Nanobody design against a MafI family immunity protein

The target is a MafI family immunity protein from Kribbella amoyensis, possibly a single domain of it. Its site is largely helical, with aliphatic side chains lying among charged ones.

Target sequence: MWWRKRTGSARTPGRVDKVGWDDLLGRLRAVVLDVEASLAPERVQTIWELIDVGEPGIALELLCANLDDLEIEISSSTFTAIKAAGLTMQVDPSYWEVLQVAER

Starting nanobody (VHH): QVQLVESGGGLVRTGGSLRLSCAASGSISSFLSMKWYRQAPGLQREWIATIFFNGFTVYASSVEGRFTGSRENEETVYLYLNNLEPEDTAVYYCEVLGRGTYRSYWGQGTQVTVSS

Predicted starting complex, target first:
Amino acid sequence: MWWRKRTGSARTPGRVDKVGWDDLLGRLRAVVLDVEASLAPERVQTIWELIDVGEPGIALELLCANLDDLEIEISSSTFTAIKAAGLTMQVDPSYWEVLQVAER
Amino acid sequence: QVQLVESGGGLVRTGGSLRLSCAASGSISSFLSMKWYRQAPGLQREWIATIFFNGFTVYASSVEGRFTGSRENEETVYLYLNNLEPEDTAVYYCEVLGRGTYRSYWGQGTQVTVSS
Repeated sequence: MWWRKRTGSARTPGRVDKVGWDDLLGRLRAVVLDVEASLAPERVQTIWELIDVGEPGIALELLCANLDDLEIEISSSTFTAIKAAGLTMQVDPSYWEVLQVAER
Repeated sequence: QVQLVESGGGLVRTGGSLRLSCAASGSISSFLSMKWYRQAPGLQREWIATIFFNGFTVYASSVEGRFTGSRENEETVYLYLNNLEPEDTAVYYCEVLGRGTYRSYWGQGTQVTVSS
């Protein structure tokens, strides 16, 4: 099992929603494709590997940390996708709240 | 200050085996990933394996089945090189990505030479 969604139930040994999981991974991959030309190839590779081994939350954290460190300006649609993925995975909002977003 | 030390390189005959190690020291308390790369003279650096903090390992197709990575502890990984061929001759580098900082560090490399 590579990724688990928090269910909000105190006693739920339940199945991960496969459709919701596939949607999340698809959106995260689209974000990575959108910004990968701005990042170091080694970091892009690590981000992809993290997604593939079932650690998309850590992958998003690493993505945001690199975008911030390099002061990359991202589109508002990319920011919205990052935030949505982060909220779904319960990533600390501080990772995307510092990102530079283009006004358009 | 973080220091990376690769070790275990050397001269070996075709078909031989080596064990490389990558150890981080200094201010890194643990790693997110340790990656192995190699660079032969006149070629671009080639990624060959990634060992994650949780023990998951990913390999390049060029070495899958012959090379095995393992996590020893929070600061050290091994790379087992089996059935070595002359084309595996290169300087092998380790890159560490720190878990808490997401900063990367590179070692100086260890030479692997495979003779026919």

Every structure and binding effect described here is computed, and none is measured. Numbering runs sequentially along each chain and follows no antibody scheme.

In the starting model, binder L32, F52, F53 and F56 cover target W2, E49, L50, V53 and I58. Binder K35 and T50 make polar contacts with target E49, while binder R45 and E95 form salt bridges with target E42 and R43, respectively. From CDR3, L97 and Y102 rest against target L62. This design is the current lead until a variant outranks it.

1. T50V, E95T, L97K and Y102N together are predicted to bind far more weakly. The variant cannot be placed reliably. It removes the side chains that hydrogen-bond to target E49 and E61 and pair with R43, and it puts a lysine where leucine lay against target R43 and L62. Lost bonds, lost packing and charge repulsion could all contribute.

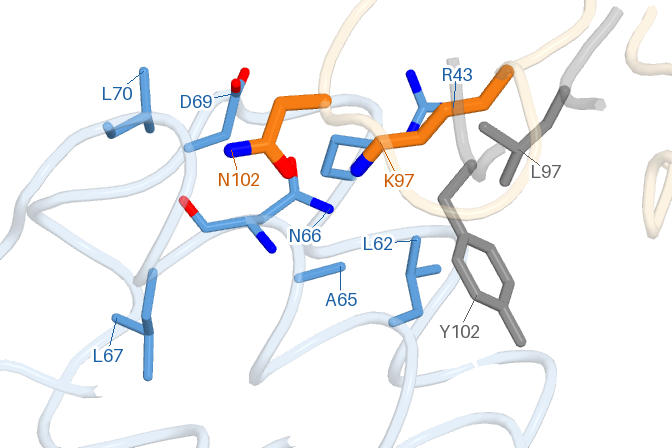
Y102N and L97K on the earlier pose, with old side chains gray, new ones orange and target residues, including R43, L62 and A65, blue. In every panel, a dashed line is a polar contact in that particular model; the text goes by what most predictions agree on, which may be fewer bonds.

2. Combining T50V, E95P and S104N ranks far lower, and no dependable pose emerges. Valine lacks the hydroxyl that bonds to target E49, and proline gives up the salt bridge to target R43 and may distort the strand entering CDR3. Binder S104 only grazes that arginine in the lead.

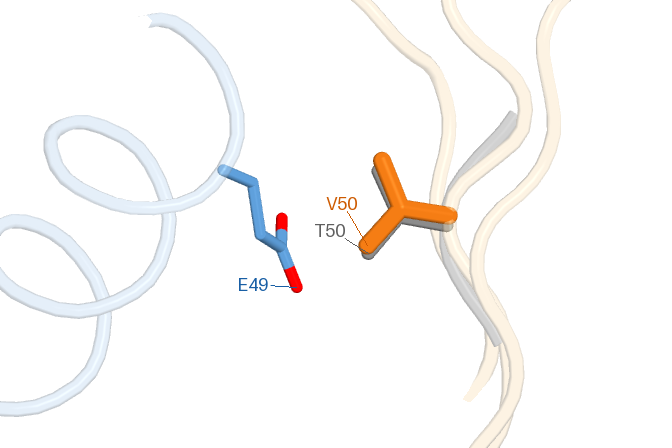
T50V, overlaid on the earlier pose beside target E49.

3. With L32V and F53S, the nanobody is predicted to bind better and becomes the current lead. In CDR1, valine keeps the packing against target L50 and I58, while the CDR2 serine gives up most of the ring's contact with I58. The binder shifts: its N54 now hydrogen-bonds to the backbone of target V53 and rests on E55, and its R99 meets target I58. The bonds from binder K35 and T50 to target E49 disappear. Smaller side chains may allow a better overall seating.

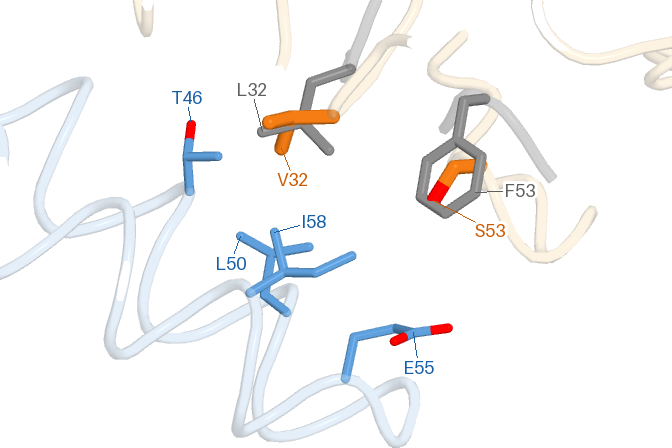
L32V and F53S with target T46, L50, E55 and I58.

4. F56M, in CDR2, is predicted to be deleterious. Methionine still lies against target V53, and binder K35 even gains a hydrogen bond to target T46 and a salt bridge to E49. The contacts do not account for the decline.

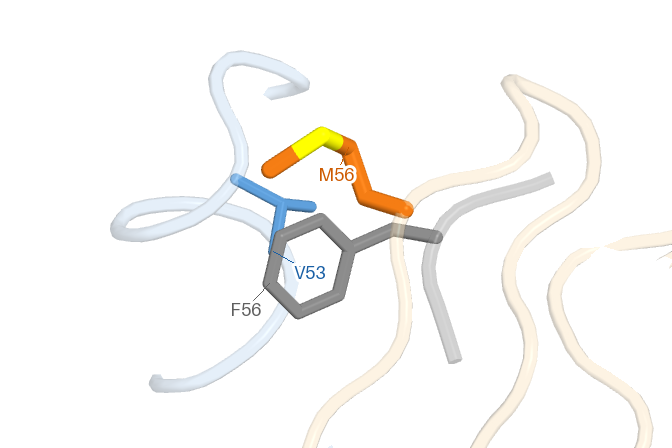
F56M beside target V53.

5. The set N54M, F56H, R99P and Y102L is predicted to bind much worse, with no trustworthy placement. Methionine cannot reproduce the amide's bond to the target V53 backbone, proline cannot form the salt bridge to target E61, and leucine lacks the hydroxyl that reaches target E61 and Y95. Disturbing CDR2 and CDR3 at once probably leaves too little to orient the binder.

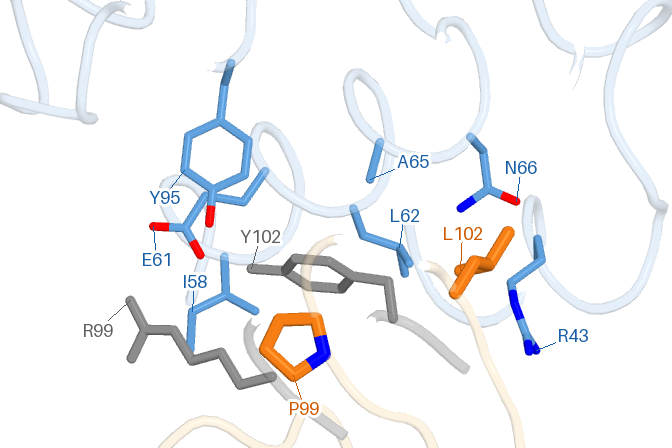
Y102L and R99P on the earlier pose, near target I58, E61, L62 and Y95.

6. N54Y with F56Y ranks lower. Binder Y56 retains the contact with target V53, but Y54 loses the backbone hydrogen bond and only brushes target V53 and E55. As the pose moves, binder K35 regains target E49, while binder R99 loses its salt bridge and Y102 its bond to target Y95. A compact amide seems to suit position 54 better than a large ring, though this pair does not isolate it.

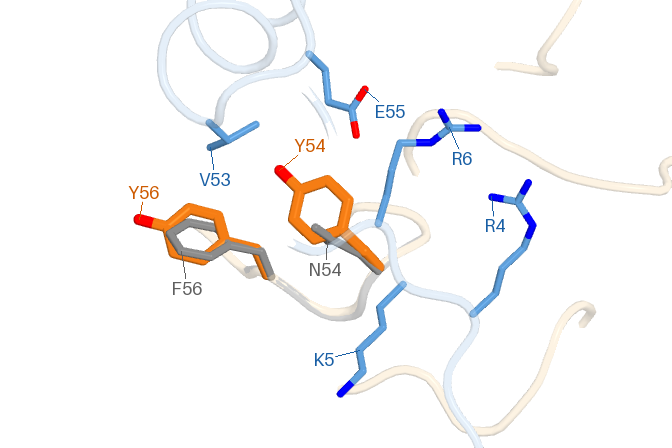
N54Y and F56Y near target V53 and E55, with the old binder overlaid on the new pose.

7. V32L, S53Y and Y102F are predicted to be strongly deleterious as a group. They restore bulk near target I58 and remove the hydroxyl bonded to target E61 and Y95. The bulk may undo the seating reached in round 3, but the model is too uncertain to show new contacts.

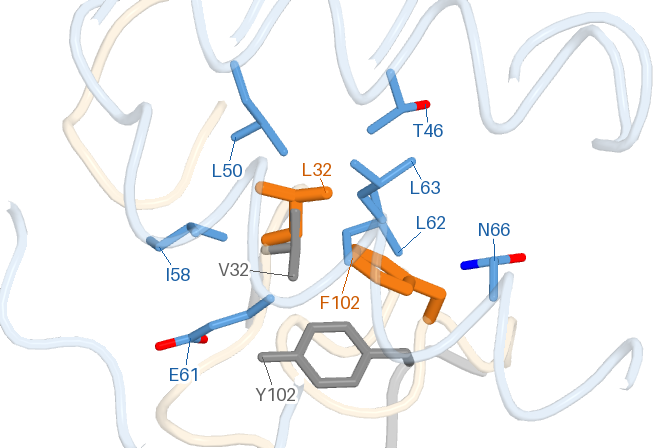
Y102F and V32L on the earlier pose, with target L50, I58, E61 and L62.

8. S33N alone is predicted to bind more tightly and is carried forward. The CDR1 serine has no lasting contact, whereas the longer asparagine just reaches target T46, and the pose adjusts. So light a touch hardly explains the gain, which may come from the repositioning.

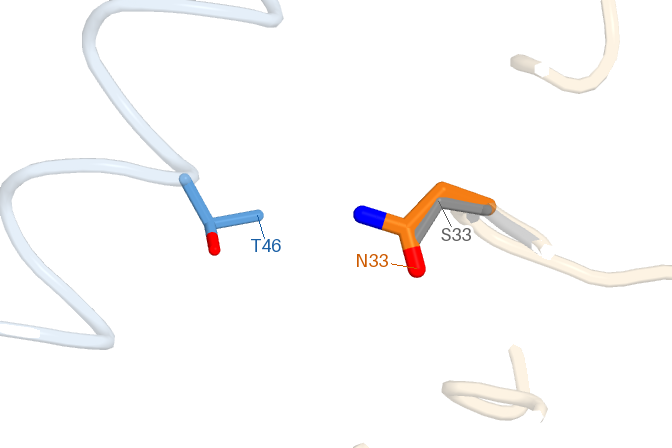
S33N beside target T46, with the old binder overlaid on the new pose.

9. Pairing R99Y with S104N in CDR3 ranks far below the current lead. Binder R99 had rested on target I58 and paired with E61, while binder S104 only skimmed target R43. Losing the charge pair may matter in this background, but without a reliable pose the cause stays open.

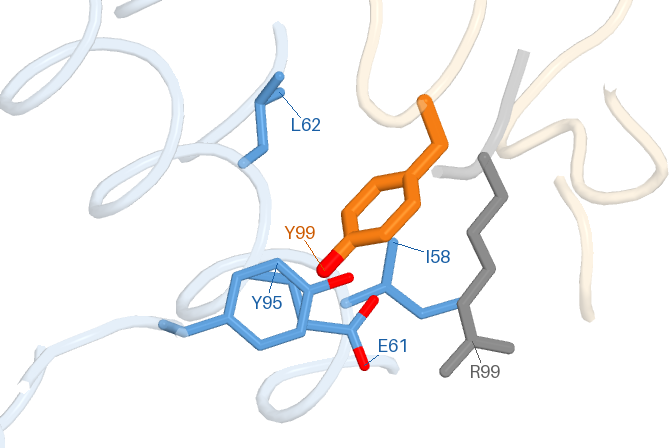
R99Y on the earlier pose, among target I58, E61, L62 and Y95.

10. Y102F by itself is predicted to bind more weakly. The ring stays on target E61, L62 and A65, and in a shifted pose its backbone bonds to target R43. The hydrogen bonds to target E61 and Y95 go, as does the packing on Y95, and here the new bond apparently does not repay that loss.

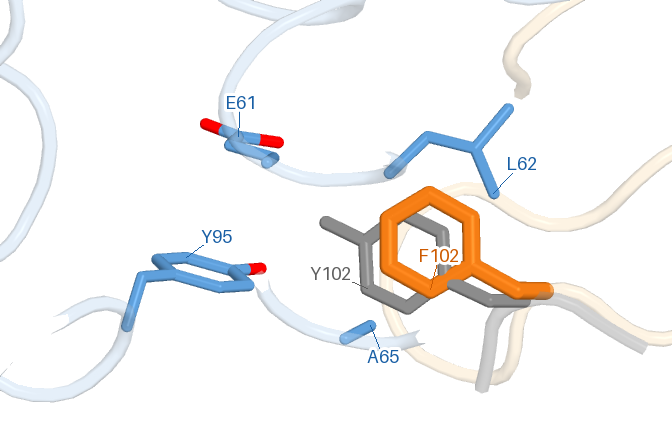
Y102F with target E61, L62, A65 and Y95.

11. A variant carrying N54S, F56N and Y102F is predicted to bind far worse and has no well-defined pose. Besides losing the tyrosine hydroxyl, it shortens the side chain bonded to the target V53 backbone and turns a hydrophobic partner of V53 polar. The drop exceeds that of Y102F alone, suggesting that the CDR2 pair adds a cost.

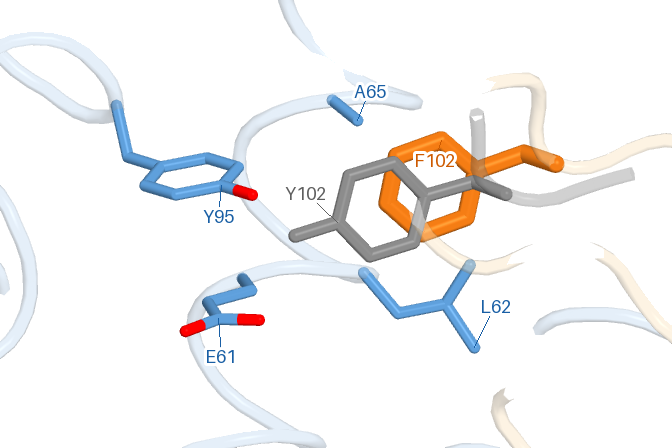
Y102F shown against target E61, L62, A65 and Y95.

12. F56L, V58F, Y59F and S104E are predicted to be neutral overall and are not kept. Binder L56 holds on to target V53 and binder F58 adds packing on target W2 and V53, but contacts with target S9 and T7 lapse. Binder E104 forms a salt bridge with target R43 while sitting close to the like-charged target E42. Gains and losses plausibly cancel.

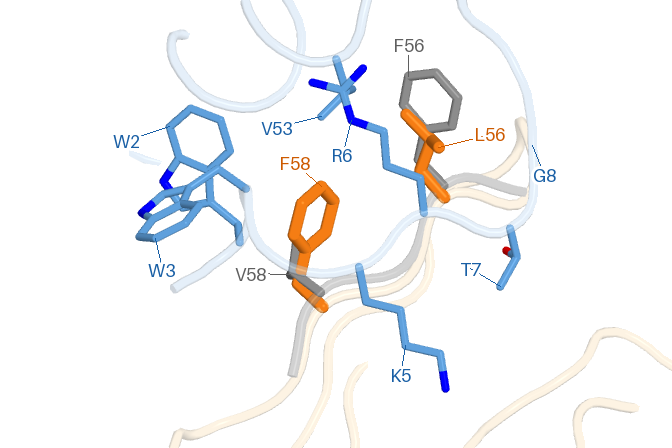
F56L and V58F near target W2, K5, T7 and V53.

13. The substitution N33D ranks lower. An amide that lightly touches target T46 becomes a carboxylate close to target E49. Since the two side chains are nearly the same size, charge repulsion is the likely cause.

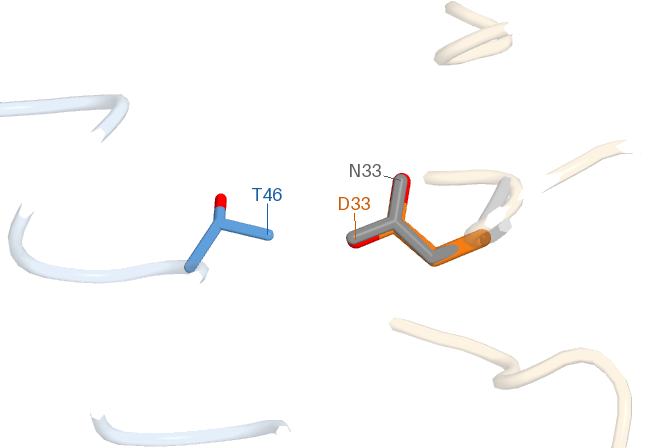
N33D beside target T46, with the old binder superposed on the new pose.

14. Together, F56V, V58R and Y102F are predicted to be beneficial, giving a new current lead. Binder V56 covers target V53 with less bulk, and binder R58 sits at the edge of target D52 and V53, where its charge may complement the aspartate. The pose shifts, and binder F102 makes the same contacts as in round 10. Because Y102F alone ranks lower, the CDR2 pair appears to offset or remove its cost, though neither member can be credited separately.

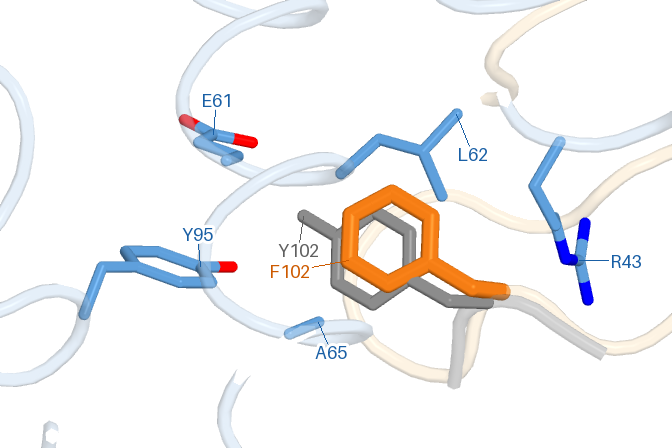
Y102F among target R43, E61, L62, A65 and Y95.

15. G100R is predicted to bind worse. The CDR3 glycine just reaches target Y95, whereas arginine finds no stable partner. The loop may need glycine's flexibility or small size, but the contacts alone do not settle this.

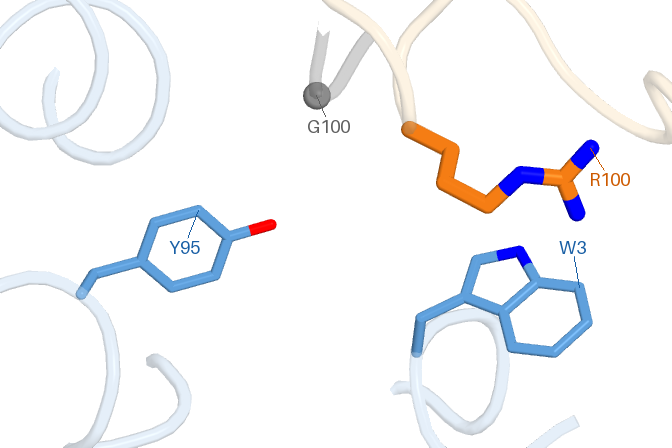
G100R with target W3 and Y95.

16. V32I plus R58T is predicted to bind more weakly. Isoleucine meets target L50 and I58 just as valine does, and binder F102 gains packing on target Y95, but threonine loses the arginine's light contact with target D52 and V53. Either the added bulk at position 32 or the lost charge at 58 could be responsible.

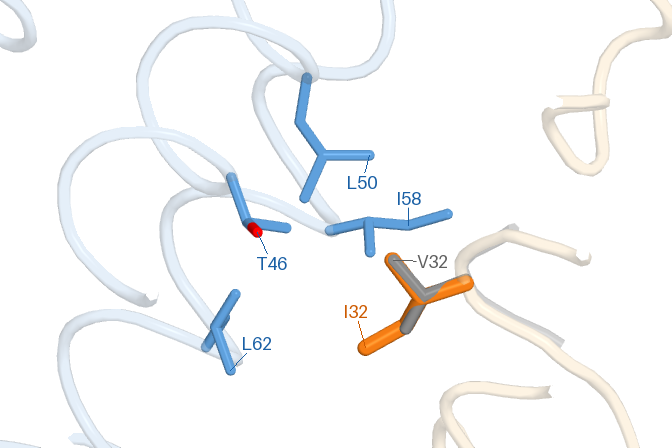
V32I near target T46, L50, I58 and L62.

17. The combination F52Y, V56A, R58N and F102L ranks lower. Binder Y52 adds a hydrogen bond to target E49 and binder A56 still meets target V53, but N58 falls out of contact. Binder L102 leaves target E61 and L62, lying on A65 and D69 instead, and the shifted pose rearranges the CDR2 bonds to target E55. The new polar contacts may not make up for the lost aromatic packing.

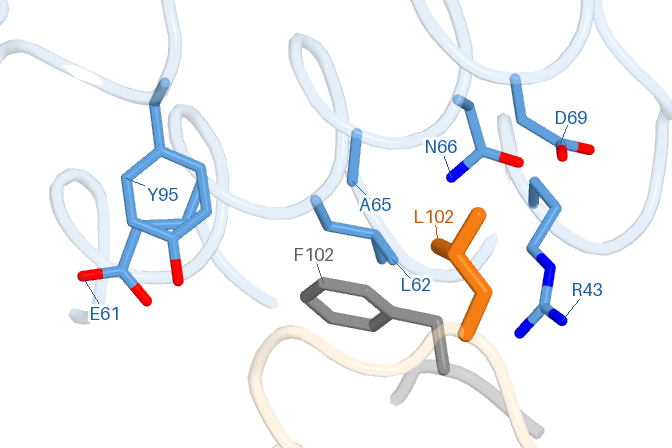
F102L with target R43, E61, L62, A65 and D69.

18. On its own, R99Y ranks about level with the current lead and is not adopted. Tyrosine trades the salt bridge with target E61 for a hydrogen bond and lies against target R6, I58 and E61. With a shift in pose, the bond to target R43 passes from the binder F102 backbone to S104. The exchange looks roughly even.

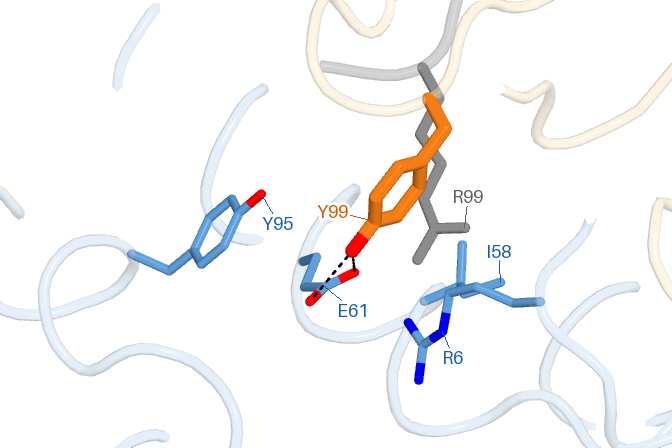
R99Y among target R6, I58, E61 and Y95.

19. S30G, G98A, R99Y and S104N are together predicted to bind more tightly, and all are kept. Binder Y99 rests on target I58 and E61 and hydrogen-bonds to E61, while binder N104 gains a hydrogen bond to target R43 as the pose moves. Binder G30 and A98 make no steady contact, so any effect of theirs is probably on loop shape. R99Y and S104N are the pair that ranks far lower in round 9, so their effect evidently depends on the surrounding sequence.

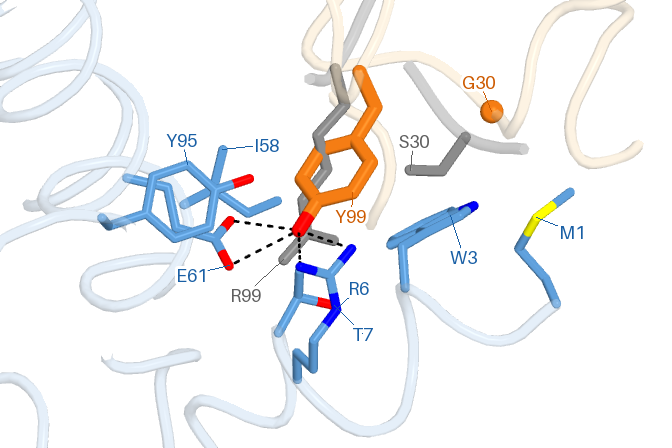
R99Y and S30G with target M1, W3, R6, I58 and E61.

The round 19 design is the best overall, ranking far above the start with a confidently modelled interface. It carries S30G, L32V, S33N, F53S, F56V, V58R, G98A, R99Y, Y102F and S104N.

Final sequence: QVQLVESGGGLVRTGGSLRLSCAASGSISGFVNMKWYRQAPGLQREWIATIFSNGVTRYASSVEGRFTGSRENEETVYLYLNNLEPEDTAVYYCEVLAYGTFRNYWGQGTQVTVSS

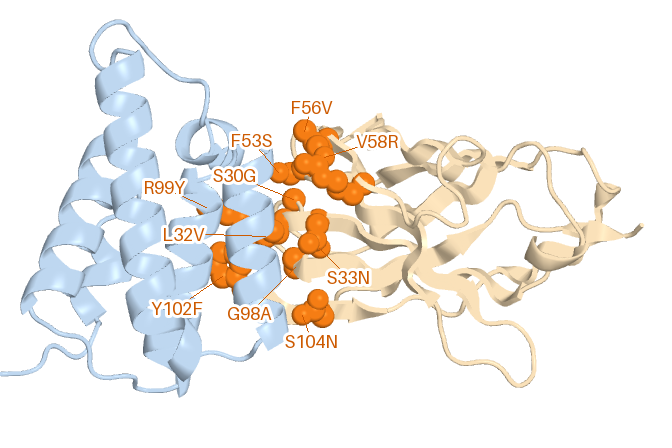
The final complex, with the target pale blue, the binder pale orange and side chains that differ from the start as orange spheres.

The predictions favor a binder that covers the target's aliphatic patch without excess bulk. Binder V32 sits on target L50 and I58, F52 on target E49, L50 and V53, and V56 on target V53, with a small serine at binder position 53 against target W3. Compact amides supply polar contacts: binder N54 bonds to target E55 and the V53 backbone, and binder N104 to target R43. Asparagine at binder position 33 is the only gain isolated by a single substitution.

In CDR3, the models favor a residue at 99 that both covers target I58 and bonds to E61, as arginine does and tyrosine can in a suitable background. At 102 they favor an aromatic ring across target E61, L62 and A65. Tyrosine is preferred there in the direct comparison, and phenylalanine enters the lead only alongside binder V56 and R58.

The single substitutions to avoid on this evidence are an acid at binder position 33, near target E49, methionine at 56 and arginine at 100. Larger residues at 32 and 54, leucine at 102 and replacements of binder T50 and E95 are also suspect, though tested only in combinations. Because the pose moves readily, a substitution is best judged in the sequence that will carry it.